The target is an antitoxin from Pseudomonadota, possibly a single domain of it.

Target sequence: MTKKKLLEDIKKNPARIYRAPADVLRDRRFGDAERLEILKSWRGGGDAPGLDALIAEVEQRFAANGHAAE

Starting antibody Fv (heavy chain H: and light chain L:, each numbered sequentially; target residues carry no prefix): VH: QVQLVQSGAEVKKPGASVKVSCRASGYTFTGYFISWVRQAPGQGLEWMGWIFPALGITDYSQKLQGRVTMTTDTSTNTVYMELRTLQSDDTAVYYCARTLYYGDEDEDPDRDWVWGQGTTVTVSS VL: DVVMTQSPLSLPVTLGQPASISCRSSQSLDPTYGFFDLNWFQQGPGQSPRRLIYKVSNRDSGVPDRFSGSGSGTDFTLKISRVEAEDVGVYYCMQEKQSLFTFGGGTKVEIK

Computed backbone of the complex, before any changes:
């Protein structure tokens, strides 16, 4: 299974794979871009505790590393 | 140089609490998880839980849930582990260790595990 | 909960001879949808633990190539091709499953 196909499968239901949103940050198979996709898909399917704060943290790090829309 | 420096040895009576500090330096403190691991005399390693200092998010082992609290002070780059209602079988060396959060999977994973020197906690009546 | 069982508990070895340490997980490490990591740690006498192996078979920086890891599913092995005096200590496997860590009971390697 390709990394892209795995990512799309996870995004369909992230809670099946992760116990909590913070676990996404520990998944070494993905970088911050993929982690943001997963977290945002999680938010779109229903809220979880701390999800908005976690997305903001990852977005801030992603922007600091030169990936922000400028 | 990445370092984790822990507070000194503690002697406690049963029923008391202990709070061990772990001060980090040499890296972006809020960018990594910190785990706590303990080791009773002559015994193996036991994972206690982790904290993500950027947000104060924690997860604890089921065995210790309800007795352990991990906190952080980002102004001093310090993590604290408090263990309450101590019993004699809580006598151990307590380690903090920086563990994985960050980076692409393709980045150098050798940054994941840096251990503190350990803190001996003795619980005796 | 995952239980990690190591064998043997004690492993006396002659200098220069190979050593083999087994680690068994109570649950399969299936990479398809879950994320799992199998690590090996070394702890010398009076020292903090040190990671040797991550992702089953990858050596950490500075780990001699006499150390190798292998395995899949529930069964994992750490091998030392030629034991040296500095290899004395306790070796732990550790499984990470969805951010929960579980250590094995340890294997004490000593020179006989």
């Amino acid at each position: 299974m390709t990394k892209k196909k795995l990512l799309e499968d996870i995004k369909k239901n992230p809670a099946r794979i992760y116990r909590a949103p913070a676990d996404v940050l520990r998944d070494r198979r993905f970088g911050d871009a993929e982690r943001l996709e997963i977290l945002k898909s999680w938010r779109g399917g229903g809220d979880a505790p701390g999800l908005d704060a976690l997305i903001a943290e990852v977005e801030q790090r992603f922007a600091a590393n030169g990936h922000a829309a400028e | 140089q990445v370092q984790l420096v822990q507070s000194g040895a503690e002697v406690k009576k049963p029923g008391a609490s202990v709070k061990v500090s772990c001060r980090a330096s040499g890296y972006t403190f809020t960018g990594y998880f910190i785990s706590w691991v303990r080791q009773a005399p002559g015994q193996g390693l036991e994972w206690m839980g982790w904290i993500f200092p950027a947000l104060g998010i924690t997860d604890y082992s089921q065995k210790l849930q309800g007795r352990v609290t991990m906190t952080t002070d980002t102004s001093t780059n310090t993590v604290y582990m408090e263990l309450r209602t101590l019993q004699s079988d809580d006598t151990a060396v307590y380690y903090c260790a920086r563990t994985l959060y960050y980076g692409d999977e393709d980045e150098d994973p050798d940054r994941d595990w840096v251990w503190g020197q350990g803190t001996t906690v003795t619980v005796s009546s | 909960d995952v239980v990690m069982t190591q064998s043997p508990l004690s492993l006396p070895v002659t200098l220069g001879q190979p050593a083999s340490i087994s680690c068994r997980s109570s649950q399969s490490l299936d990479p398809t949808y879950g994320f799992f990591d199998l690590n090996w740690f070394q702890q010398g006498p009076g020292q903090s633990p040190r990671r040797l192996i991550y992702k089953v078979s990858n050596r950490d920086s500075g780990v001699p190539d006499r150390f190798s890891g292998s395995g899949s599913g529930t069964d994992f092995t750490l091998k030392i091709s030629r034991v040296e005096a500095e290899d004395v200590g306790v070796y732990y496997c550790m499984q990470e499953k969805q951010s929960l860590f579980t250590f094995g009971g340890g294997t004490k390697v000593e020179i006989k």

Every structure and outcome described here was predicted by computation, not measured.

Round 1 paired L:F35N with L:D37N and ranked worse than the starting design. In CDR-L1, L:F35 had rested against R26 and D27, while L:D37 grazed R28. The variant could not be placed reliably, but giving up an aromatic ring and a negative charge beside these arginines was a plausible cost.

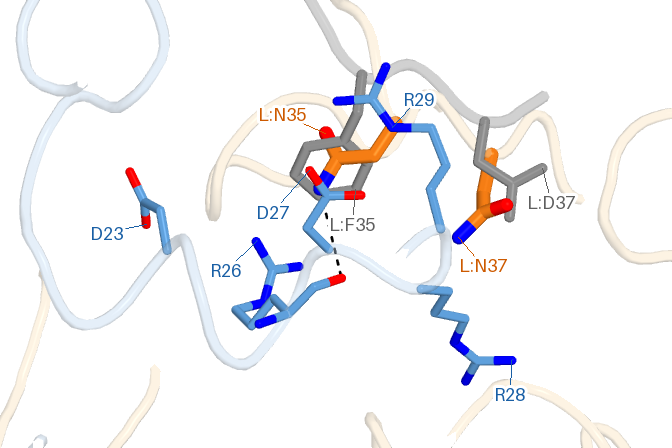
L:F35N and L:D37N near R26, D27 and R28, with old side chains in gray, new ones in orange and target residues in blue. Here and below, any dashes link polar atoms that lie close in one sampled model; the description keeps to bonds found in a majority of the models.

In round 2, H:L55Y and H:D112Y ranked far worse, with no dependable pose. The CDR-H2 leucine had packed against helical A53 and L54, and the CDR-H3 aspartate had formed a salt bridge with R28. Either bulky tyrosine may have been hard to accommodate.

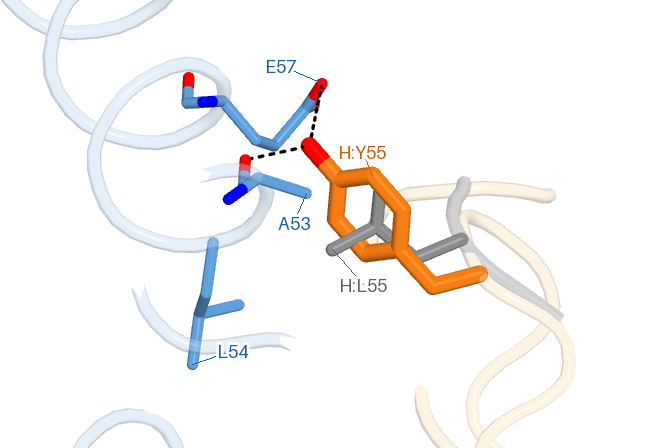
H:L55Y beside A53, L54 and E57.

Round 3 tried H:F52H alone, and the modelled interface deteriorated. This CDR-H2 phenylalanine had lain against L25 and E57. The variant's pose was uncertain, but a smaller, more polar ring would probably cover L25 less well.

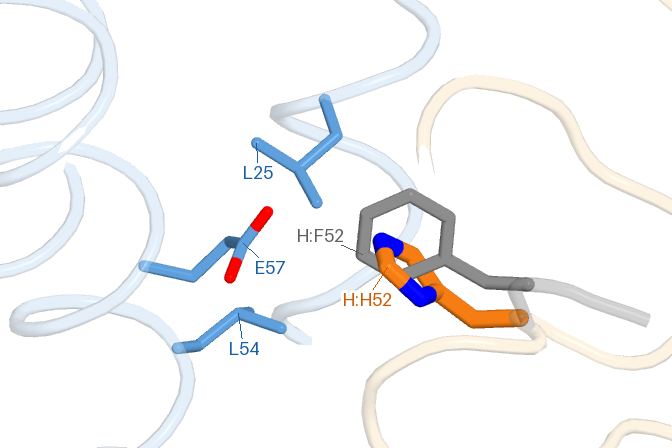
H:F52H with L25, L54 and E57.

H:L100T and L:Q98K, in round 4, left the ranking about level, so the incumbent stayed. H:T100 packed against R26 where leucine had made a backbone hydrogen bond. In CDR-L3, L:K98 simply leaned on R19, without glutamine's backbone-involving hydrogen bonds to I17 and R19. Those bonds appeared to be expendable.

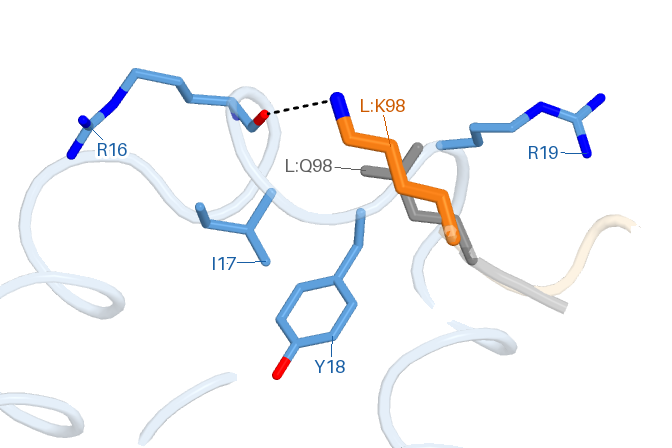
L:Q98K next to R16, I17, Y18 and R19.

Round 5 combined H:L55M, H:I57V, H:D112E and L:L100V, which together ranked worse. The original residues had contacted A53 and L54, A22, R28 and R19, respectively. Each substitution kept the chemistry but altered reach or shape, and small misfits may have added up, though no trustworthy pose emerged to show this.

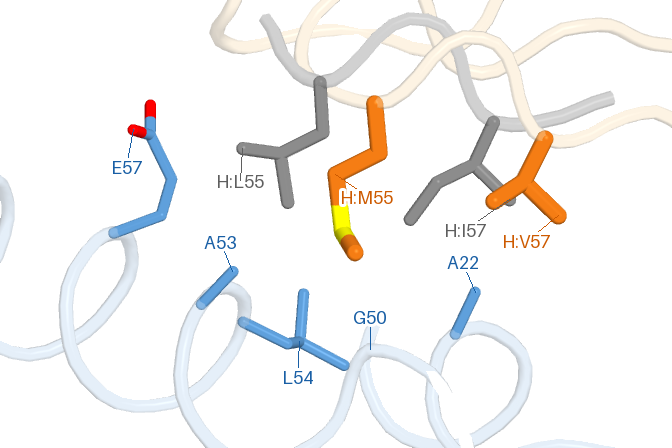
H:L55M and H:I57V near A22, A53, L54 and E57.

Round 6 brought H:D112N and L:T32I, with little change in rank and none in the incumbent. H:N112 lost the salt bridge to R28, and L:I32 brushed M1 and L6 where threonine had brushed L6 and R29. A few heavy-chain contacts also rearranged. That particular salt bridge seemed unnecessary.

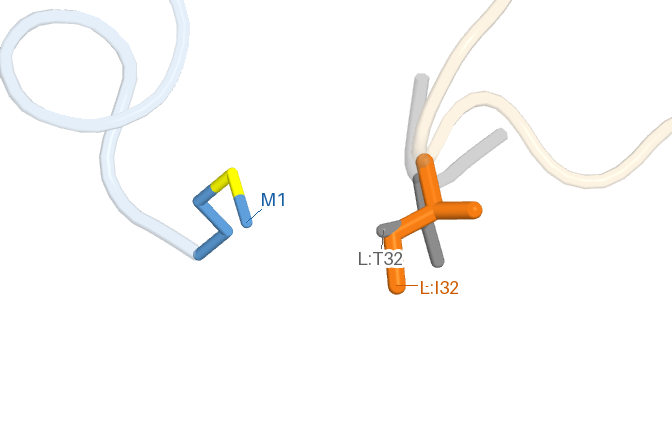
L:T32I beside M1.

With L:E96Q and L:S99Y in round 7, the modelled interface deteriorated sharply, leaving no clear pose. Both sat in CDR-L3, where the glutamate had paired with R26 and the serine had hydrogen-bonded to D23. Lost charge, added bulk or both could have been responsible.

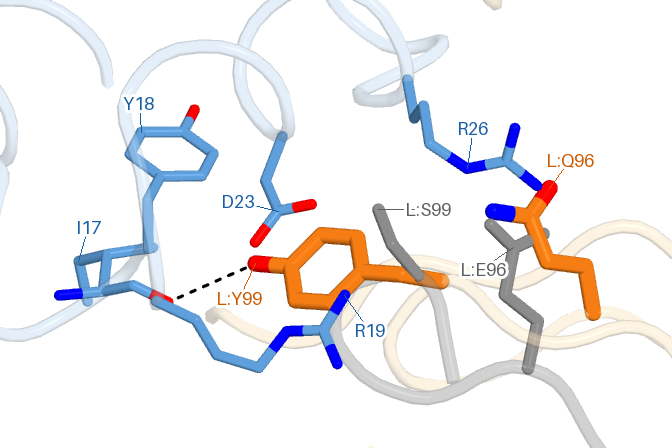
L:E96Q and L:S99Y around R19, D23 and R26.

Round 8 made the single substitution L:Y33L, which ranked better and became the incumbent. The CDR-L1 tyrosine had packed against M1, D9 and I17, whereas leucine only grazed I17. Less contact does not readily explain a gain, though the smaller side chain may have let the loop settle more comfortably.

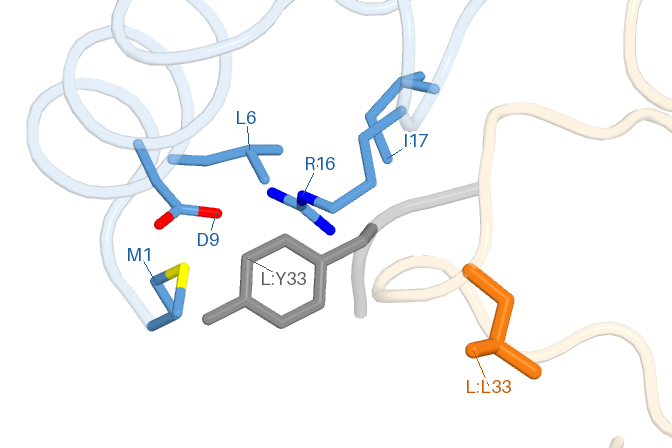
L:Y33L among M1, L6, D9, R16 and I17.

In round 9, H:F52Y, H:L100I, H:Y101D and H:G103P improved the modelled interface, and all were carried forward. H:Y52 kept the packing on L25 and E57, and its hydroxyl offered new hydrogen bonds to E57 and R61. H:D101 traded tyrosine's packing on L25 and R61 for a salt bridge with R61 and a backbone hydrogen bond to R35. H:P103, which may have stiffened CDR-H3, settled against F30 and G31 where glycine had skimmed D32 and R35.

Meanwhile, H:I100 lacked leucine's backbone bond to R26, H:D112 let go of R28, and L:F35 gained packing there. The new polar contacts suited this charged surface, but no one substitution could be credited.

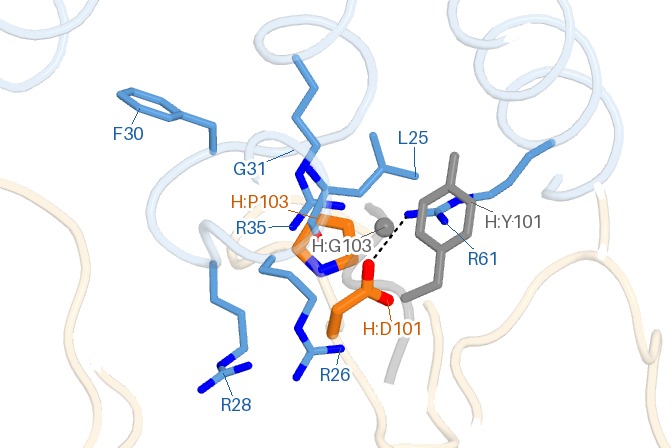
H:Y101D and H:G103P with L25, F30, G31, R35 and R61.

Round 10 tested H:Y52E with L:D37N and ranked far worse, without a reliable pose. Glutamate would replace the ring on L25 and bring a negative charge near E57. Asparagine would give up the salt bridge that L:D37 now made with R28. Either could have hurt.

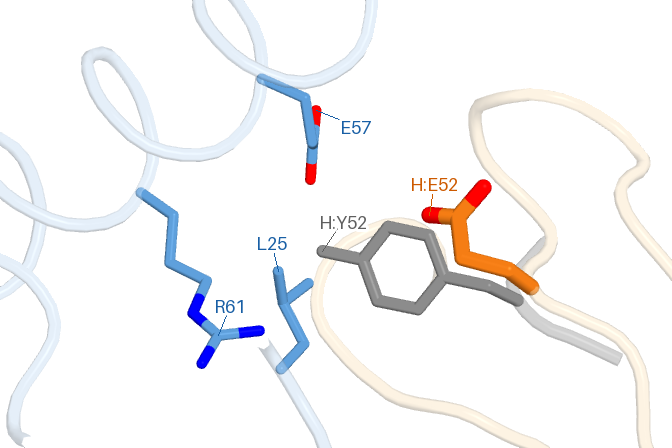
H:Y52E near L25, E57 and R61, with the variant laid onto the earlier design's pose.

H:E105K made no real difference to the ranking in round 11 and was not kept. The CDR-H3 glutamate had paired with K3 but also sat near the like-charged E34. Lysine made no lasting contact, so an attraction and a repulsion may have cancelled as both disappeared. Elsewhere, H:G31 gained a backbone hydrogen bond to R61.

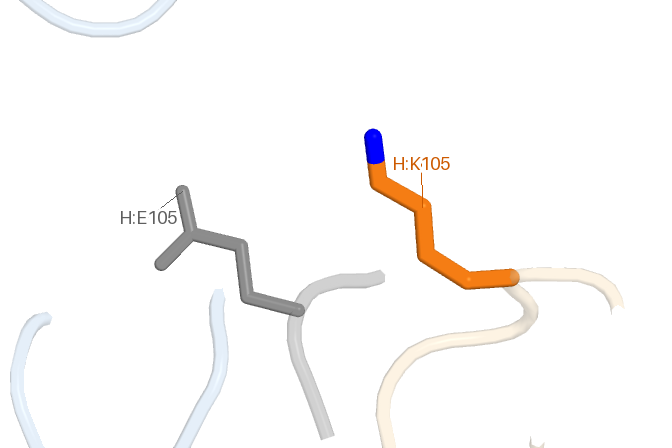
H:E105K, with the old binder laid onto the new pose and no target residue close enough to draw.

Round 12 introduced L:F35D and L:D37G, and the modelled interface deteriorated badly. The phenylalanine had covered D27, R28 and R29, with the aspartate bridging to R28. No pose was convincing, but as in round 1, removing both the ring and that carboxylate probably loosened the hold on this loop.

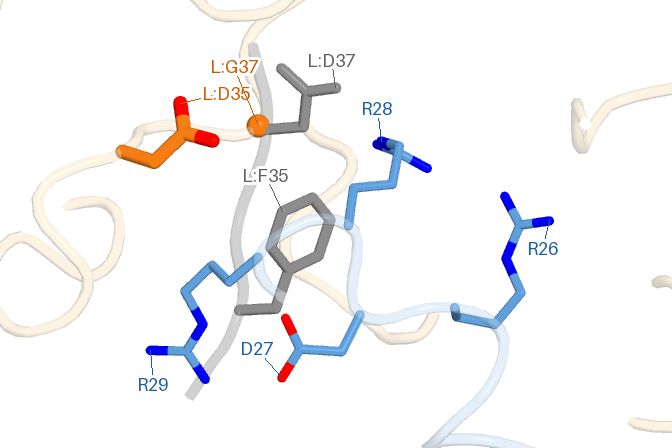
L:F35D and L:D37G along R26 to R29, with the variant laid onto the earlier design's pose.

In round 13, H:F33H, H:I100K, H:Y102F and L:S99R ranked far worse and could not be placed with confidence. H:F33 in CDR-H1 had packed on L25 and R26, H:I100 and H:Y102 had lightly touched target arginines, and L:S99 had bonded to D23. Adding positive charges against an arginine-rich surface was one likely problem, and weaker packing on L25 another.

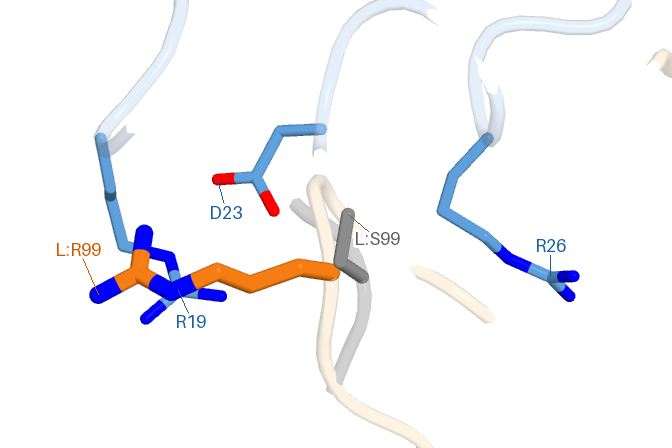
L:S99R near R19, D23 and R26, with the variant laid onto the earlier design's pose.

Round 14 joined H:T99Q to L:G34S; the pair ranked better and gave a new incumbent. In CDR-H3, glutamine only brushed R26, to which threonine had hydrogen-bonded. In CDR-L1, serine touched I17 and R29 as lightly as glycine had. These contacts did not explain the gain, although a new hydrogen bond from H:Y102 to R61 suggested an indirect effect on loop shape.

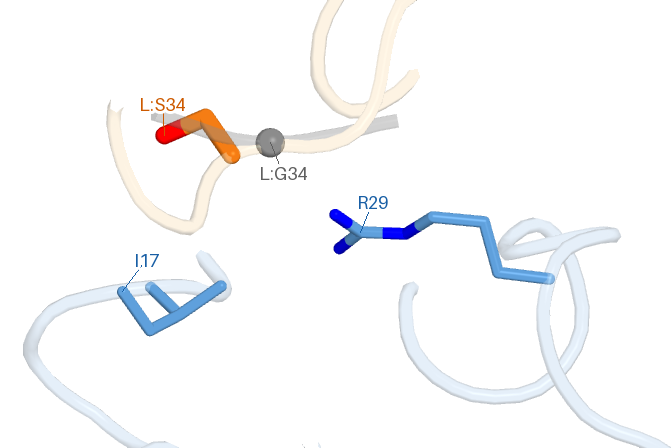
L:G34S beside I17 and R29.

The modelled interface deteriorated greatly in round 15, with H:D101M, L:L33T, L:D37V and L:S99Y. H:M101 packed on L25 and kept the backbone bond to R35, but lost the salt bridges that aspartate by then made with R26 and R28. L:V37 also released R28, and L:T33 lost leucine's packing on I17 and backbone bond to R29. L:Y99 spread across Y18, D23, R26 and D27 without serine's hydrogen bond, and the pose shifted. The extra packing apparently could not replace the polar contacts.

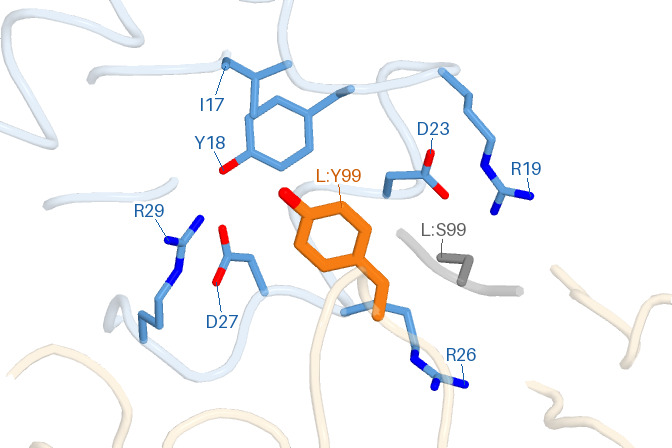
L:S99Y among Y18, D23, R26 and D27.

Round 16 combined H:T28G, H:A54D, H:E107L and L:S99D, and ranked far worse. Positions H:28 and H:107 made no steady contact before or after. H:D54 exchanged alanine's packing on E57 for a salt bridge with R61, while L:D99 lost touch with D23. The pose moved, pulling H:Y52 off E57 and H:L55 off L54. Placing acids near E57 and D23 may have driven the shift.

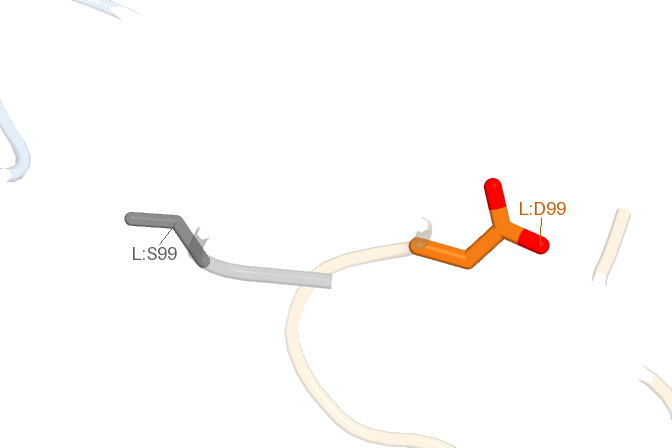
L:S99D, with the old binder laid onto the new pose and no target residue close enough to draw.

H:T28K, H:E107V, L:F35R and L:S99R also ranked far worse in round 17. The heavy-chain positions again stayed clear of the target. L:R35 retained only R29 of phenylalanine's partners, and L:R99 touched D23 without the hydrogen bond while approaching the like-charged R19. The H:D101 bridge to R28 and the H:Y102 bond to R61 vanished, although H:D112 regained R28. Charge repulsion was a reasonable suspect.

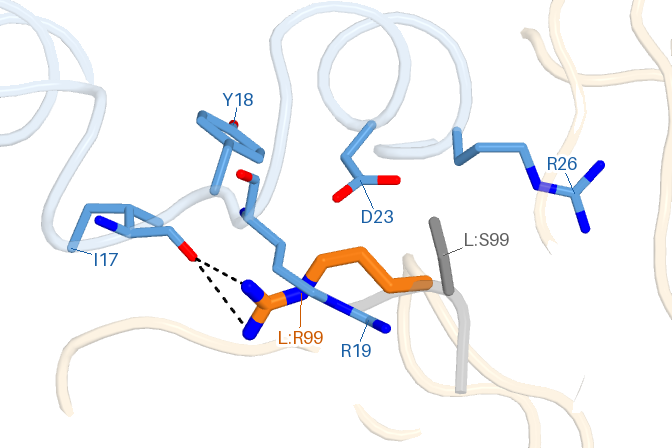
L:S99R near R19, D23 and R26.

The best design overall was the incumbent from round 14, carrying H:F52Y, H:T99Q, H:L100I, H:Y101D, H:G103P, L:Y33L and L:G34S. It ranked far better than the start, with a confidently predicted interface.

Its sequence: VH: QVQLVQSGAEVKKPGASVKVSCRASGYTFTGYFISWVRQAPGQGLEWMGWIYPALGITDYSQKLQGRVTMTTDTSTNTVYMELRTLQSDDTAVYYCARQIDYPDEDEDPDRDWVWGQGTTVTVSS VL: DVVMTQSPLSLPVTLGQPASISCRSSQSLDPTLSFFDLNWFQQGPGQSPRRLIYKVSNRDSGVPDRFSGSGSGTDFTLKISRVEAEDVGVYYCMQEKQSLFTFGGGTKVEIK

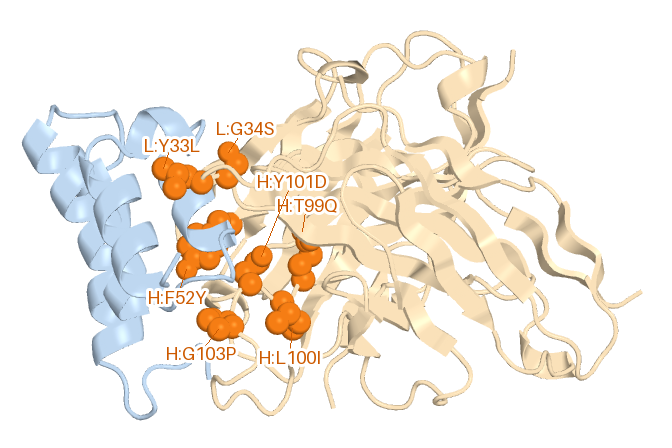
The whole final complex, with the target in pale blue, the binder in pale orange and side chains that differ from the start as orange spheres.

For this target, the predictions favored acids facing the arginines: H:D101 at R26 and R28, L:D37 and L:E96 at R28, and H:D59 at R19. Around them they favored aromatic packing, with H:F33 on L25 and R26, L:F35 along D27 to R29, and H:Y52 on L25. The tyrosines H:Y52 and H:Y102 both hydrogen-bonded to R61, and H:Y52 also to E57. Compact nonpolar side chains filled out the site: H:A54 on E57, H:L55 on L54, H:I57 on A22, H:P103 on F30 and G31, and L:L33 on I17. A small hydrogen-bonding serine at L:99 suited D23.

The predictions argued against bulk or charge at L:99, losing the ring at L:35 or the acid at L:37, and histidine or glutamate at H:52. They also disfavored adding positive charge beside the arginine-rich loop, or acids next to D23 and E57. Most of these substitutions were tried only in combination, so the pattern was firmer than the verdict on any one residue.